Designing a minibinder against Peptidase E

The target is bacterial Peptidase E: MDRQIIAIGGGGFGRHPGTGIIEKYILQQSDKEKPNICFIPTATGDSDSYIVSYYTTLNKLNCKPTHLDFFKRTTDLEKLIKEQDVIFVGGGNTKSMLSVWKEWGLDTILKKAYMEGTIMSGVSAGAICWFEKGVTDSWVDKLNVMECLNFTRGNCCPHYDEEAERKPSLLKFINENLLSDCYAIDGGCAVHIKNDELYKAISFKNGKNTYLVRKENGKVNEVPLPRINIS

The starting binder is: GAATAGEAVRQLFDLVEADPDVTAAIGDAFDEDGDESDNEAYDAFLRRMIDIIDRILRDPDLSPEDRAFLDLLRRLAVRILAR

All structures and outcomes here come from comparing computed predictions, and none has been measured.

Q: The binder's Phe45, in helix 3, only grazes the target's Val52. If we swap in F45W, does the binder hold on any differently?

A: Yes, it is predicted to hold on better. Trp45 rests against Val52, probably because its larger ring spans a gap, although the binder's Phe30 leaves the target's Gly14. This candidate becomes the baseline, the design we build on and compare against.

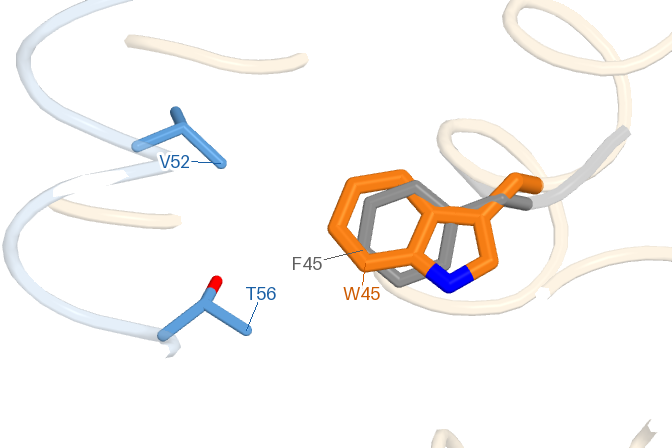
F45W beside target Val52 and Thr56, with the old side chain gray, the new one orange and target residues blue. Throughout, dashed lines are the polar contacts of just the one model drawn; the text follows the consensus of the predictions, so the two can differ.

Q: The binder's loop residue Phe30 lies against target Ser49 and Ser53, its Gly34 brushes Thr44, and its Leu76, in helix 4, meets Asp48, Ile51 and Val52. Is binding impaired by F30G, G34L and L76R together?

A: Yes, severely, in the prediction, and the baseline stays. No reliable pose emerges. Removing a ring and putting charge against nonpolar residues are both plausible causes, but we cannot separate the substitutions.

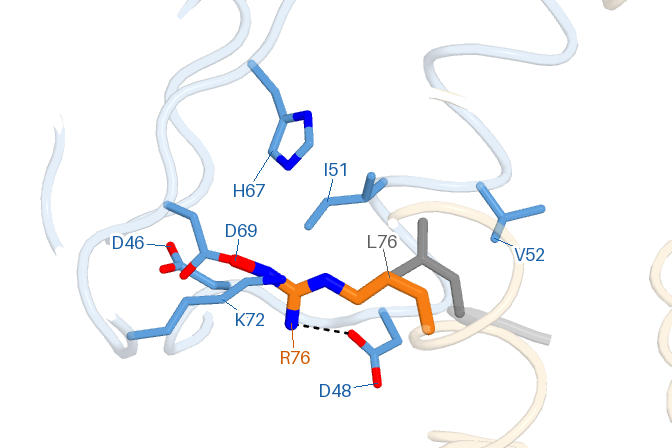
L76R with nearby target residues, including Asp48, Ile51 and Val52.

Q: The binder's Phe13, in helix 1, sits against target Tyr55, Thr56 and Asn59. Can you tell me whether binding gets worse or better with F13R?

A: Worse, the prediction says, so we keep Phe13. The arginine hydrogen-bonds to the backbone of target Pro17 and lies against Lys60. Trading aromatic packing for two neighbouring positive charges likely explains the loss.

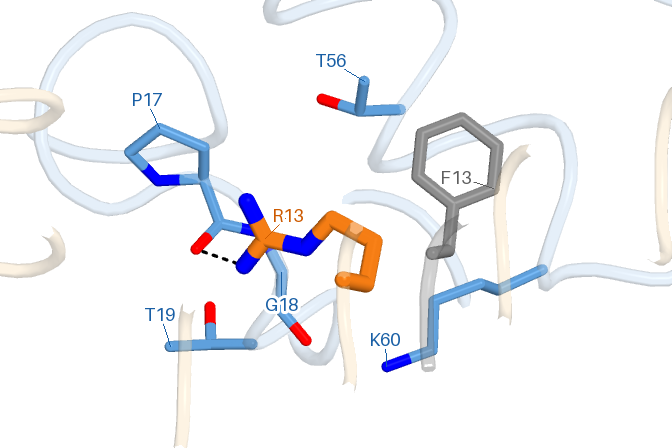
F13R near target Pro17, Thr56 and Lys60, with the old binder laid onto the new pose.

Q: The binder's Ile26, in helix 2, touches target Pro17. Its loop residue Glu32 forms a salt bridge with target Arg15, hydrogen-bonds with Gly11 and Tyr50, and touches Val123, while its Glu36 hydrogen-bonds to Ser49. With I26F, E32T and E36H, does the hold change?

A: Yes, the predicted hold weakens, and the baseline stands. The pose shifts, and Phe26 still reaches Pro17, but neither Thr32 nor His36 finds a lasting partner. The loop's lost polar contacts may be responsible.

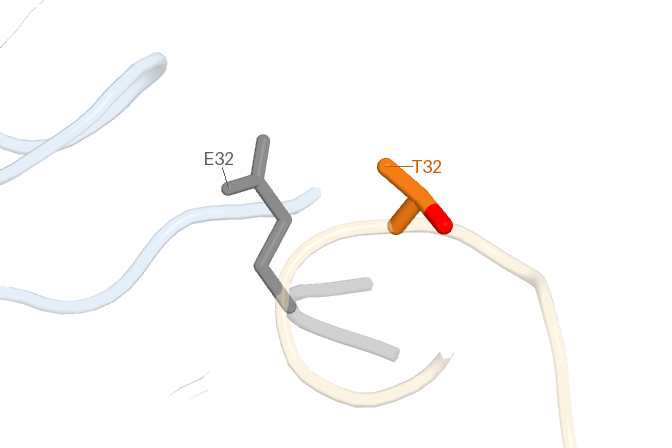
E32T, with the old binder laid onto the new pose and no target residue near enough to draw.

Q: The binder's Glu32 has those same partners, and its Leu72, in helix 4, leans on target Tyr55 and His67. Is binding impaired by E32F with L72F?

A: Yes, predicted binding falls sharply, and we keep neither. Phe72 retains both partners and adds target Ile51, but Phe32 makes no stable contact. The binder shifts, and its Phe13 loses target Asn59. Losing the glutamate may matter, though it has not been changed alone.

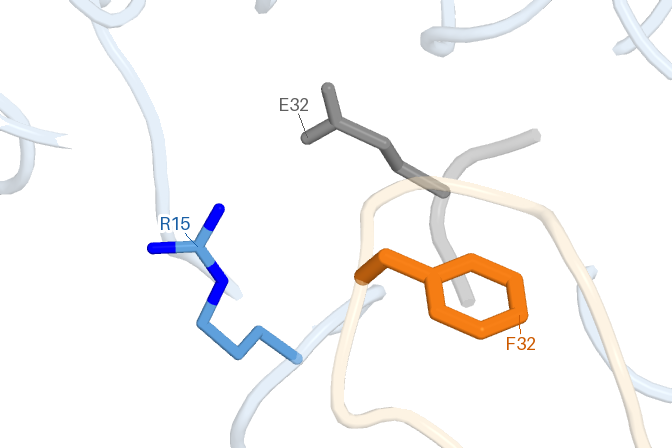
E32F near target Arg15, with the old binder laid onto the new pose.

Q: The binder's Phe13 covers target Tyr55, Thr56 and Asn59, and its Arg79, in helix 4, forms a salt bridge with Asp48 while near the positive Lys72. Does binding get worse or better with F13R and R79A?

A: Much worse, by prediction, with no dependable pose, so the baseline is unchanged. The drop exceeds that for F13R alone, suggesting that Arg79 contributes despite the like charge nearby.

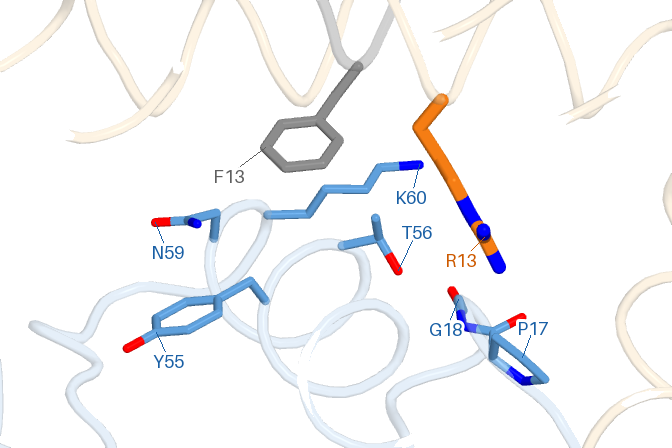
F13R among target residues including Tyr55, Thr56, Asn59 and Lys60.

Q: In the binder's loops, Ala5 has no lasting target contact, while Phe30 rests on target Ser49 and Ser53. If we swap in A5G and F30I, does the binder hold on differently?

A: Yes, it is expected to hold on better, and both substitutions enter the baseline. Ile30 keeps both serines and adds target Tyr50, although the binder's Glu32 loses its salt bridge to Arg15. Gly5 remains unengaged, so the branched isoleucine's fit is a plausible reason, but its effect is not isolated.

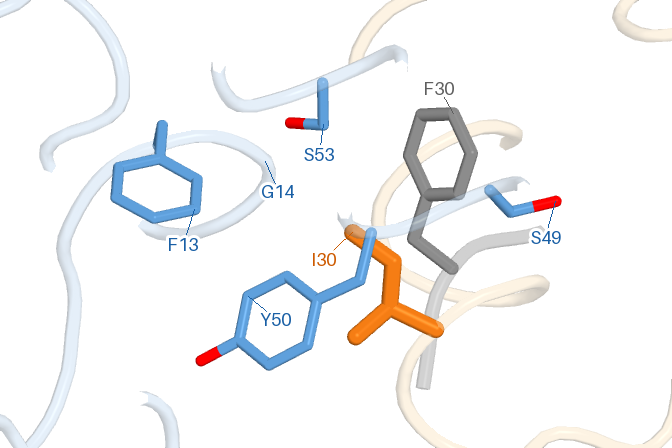
F30I near target Ser49, Tyr50 and Ser53, with the old binder laid onto the new pose.

Q: The binder's Glu17, in helix 1, pairs with target Lys60, while its Arg48 in helix 3 and Pro64 in helix 4 have no regular target partner. Is binding impaired by E17D, R48F and P64D?

A: Yes, modelled binding is impaired, and the baseline stays. Asp17 keeps the salt bridge and presses against Lys60, Phe48 and Asp64 remain unengaged, and the binder's Ile26 gains contact with target Pro17. These contacts do not explain the loss.

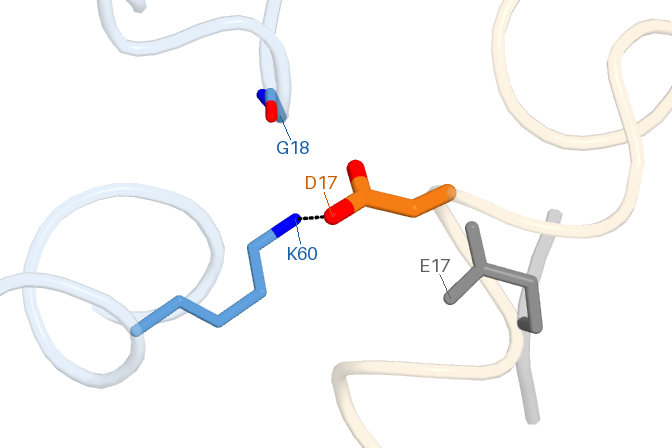
E17D near target Gly18 and Lys60, with the old binder laid onto the new pose.

Q: The binder's loop residue Glu36 hydrogen-bonds to target Ser49. Can you tell me whether binding gets worse or better with E36P?

A: Most likely neither, according to the prediction, so the baseline keeps Glu36. Proline rests against Ser49 instead. The binder's Ile80 gains target Val52, while its Phe13 loses Tyr55 and its Tyr42 loses a hydrogen bond to Ser49. Gains and losses may roughly cancel.

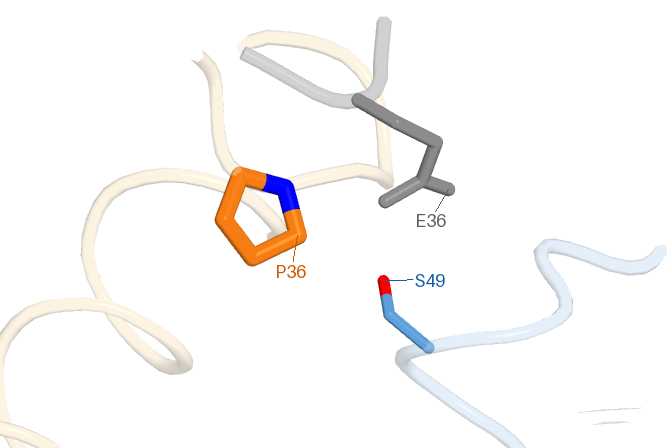
E36P beside target Ser49, with the old binder laid onto the new pose.

Q: The binder's Phe13 contacts target Tyr55, Thr56 and Asn59, and its Trp45 contacts Val52. Does a candidate with F13R and W45F hold on any differently?

A: Yes, it is predicted to hold far less well, and we set it aside. Arg13 lies against target Lys60, and Phe45 only skims Val52 and Thr56. New contacts from the binder's Ile26 and Glu32 apparently cannot make up for reduced packing at two aromatic positions.

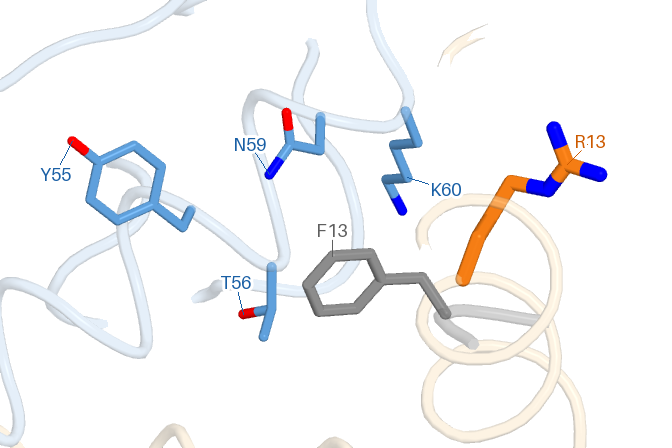
F13R with target Tyr55, Thr56, Asn59 and Lys60.

Q: The binder's Glu17 pairs with target Lys60, its Glu36 bonds to Ser49, and its Ile56, in helix 3, has no consistent target contact. Is binding impaired by E17D, E36P and I56L?

A: Yes, computed binding is greatly impaired, and the baseline holds. Asp17 keeps the salt bridge, but neither Pro36 nor Leu56 engages steadily. The pose moves, separating binder Val9 from target Asn59 and binder Leu73 from target Val52. Leu56 might alter how the binder's helices fit together, but that is conjecture.

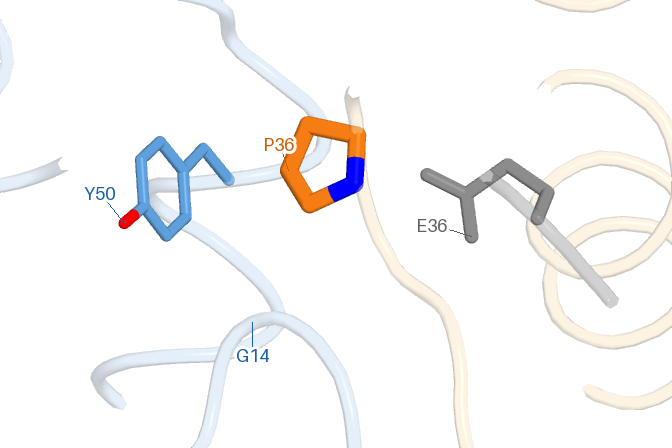
E36P near target Gly14 and Tyr50, with the old binder laid onto the new pose.

Q: In this baseline, the binder's Ile26 only brushes target Gly14 and Ser53. Does binding get worse or better with I26R?

A: Worse, as modelled, so Ile26 stays. Arg26 meets target Pro17 and Thr56 and hydrogen-bonds to Ser53 and Thr57. The pose shifts, bringing binder Asp28 and Ala29 onto target Gly14, Arg15 and His16, while binder Tyr42 loses its bond to Ser49 and Leu73 leaves Val52. The added contacts may not repay what the shift costs.

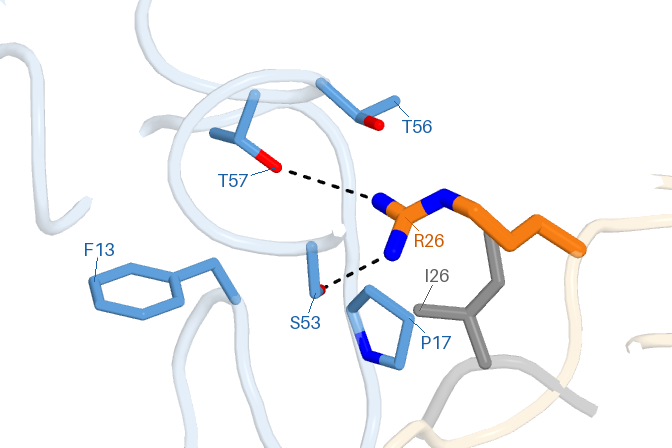
I26R near target Pro17, Ser53, Thr56 and Thr57, with the old binder laid onto the new pose.

Q: The binder's Ile30 touches target Ser49, Tyr50 and Ser53, its Trp45 touches Val52, and its Leu76 touches Asp48, Ile51 and Val52. If we swap in I30Q, W45K and L76F, does the hold change?

A: Yes, the predicted hold is far weaker, with no trustworthy pose, and the baseline remains. Two nonpolar contacts become polar or charged and a third grows bulkier, which probably disrupts the packing around Val52.

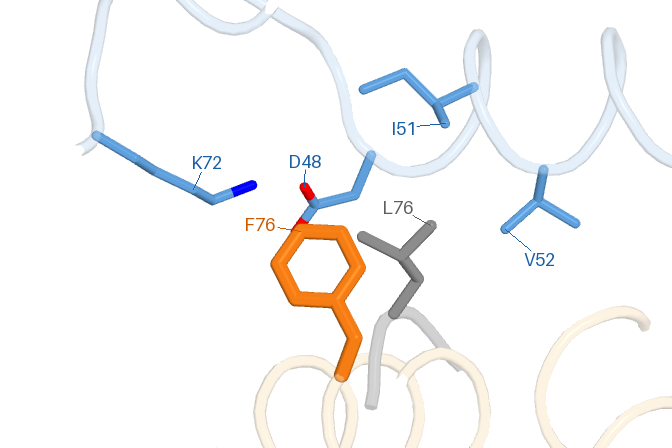
L76F near target Asp48, Ile51, Val52 and Lys72, with the variant laid onto the earlier design's pose.

Q: The binder's Ile30 sits on target Ser49, Tyr50 and Ser53, and its Tyr42, in helix 3, hydrogen-bonds to Ser49. Is binding impaired by I30F with Y42F?

A: Yes, it is predicted to suffer, so neither is kept. Phe30 contacts target Gly14 and Tyr50 but leaves the serines, and Phe42, lacking the hydroxyl, hardly reaches Ser49. The binder's Leu73 trades target Val52 for Tyr55. Either substitution could account for the loss.

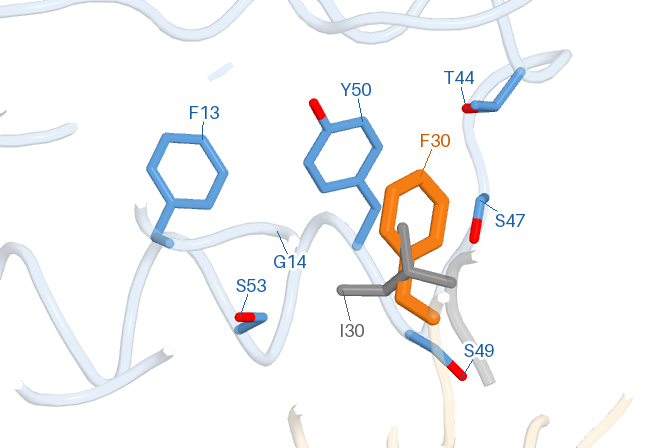
I30F among target residues including Gly14, Ser49, Tyr50 and Ser53.

Q: The binder's Glu17 pairs with target Lys60, its Glu36 bonds to Ser49, and its Arg48 has no settled target contact. Can you tell me whether binding gets worse or better with E17D, E36P and R48F?

A: Better, the prediction says, and this candidate becomes the baseline. Asp17 lies against Lys60 with the salt bridge intact, Pro36 grazes Ser49, and Phe48 stays unengaged. The pose shifts, so binder Asp28 meets target Arg15 and His16, binder Ala29 bonds backbone to backbone with target Gly14, and binder Tyr42 loses its bond to Ser49. Proline may favor this loop arrangement, yet E36P alone is neutral and similar contacts accompany I26R. The gain seems to depend on the combination.

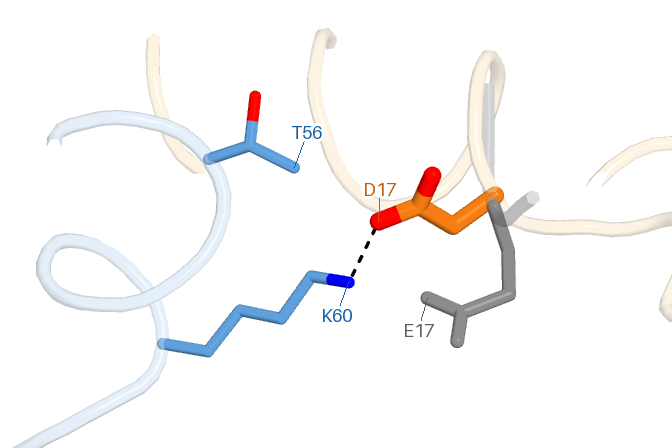
E17D with target Thr56 and Lys60.

The best design overall carries A5G, E17D, F30I, E36P, F45W and R48F, and is predicted to bind far better than the start, with a confidently modelled interface.

Its sequence is: GAATGGEAVRQLFDLVDADPDVTAAIGDAIDEDGDPSDNEAYDAWLRFMIDIIDRILRDPDLSPEDRAFLDLLRRLAVRILAR

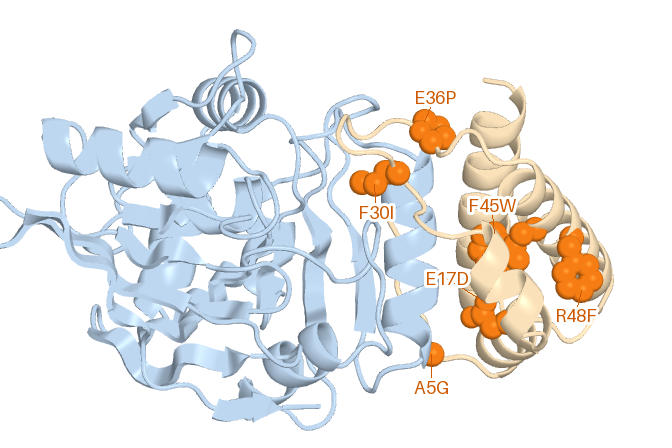
The whole final complex, with the target pale blue, the binder pale orange and side chains that differ from the start as orange spheres.

The predictions favor a binder that covers the target helix from Asp48 to Lys60 with nonpolar side chains. That means an aromatic Phe13 against target Tyr55, Thr56 and Asn59, a large Trp45 over target Val52 and Thr56, and aliphatic Leu73, Leu76 and Ile80 around the same valine. Complementary charges flank this patch, with binder Asp17 facing target Lys60 and binder Arg79 facing target Asp48.

Beside that helix, the predictions favor a binder loop that sets a branched Ile30 against target Ser49 and Tyr50 and offers backbone hydrogen bonds to target Gly14. They disfavor arginine at binder positions 13 and 26. On the less direct evidence of combined substitutions, they also disfavor glycine or glutamine at binder position 30, positive charge at 45 or 76, and removing the binder's Glu32 or Arg79. Extra contacts alone do not ensure better predicted binding, so each substitution is best judged together with those it accompanies.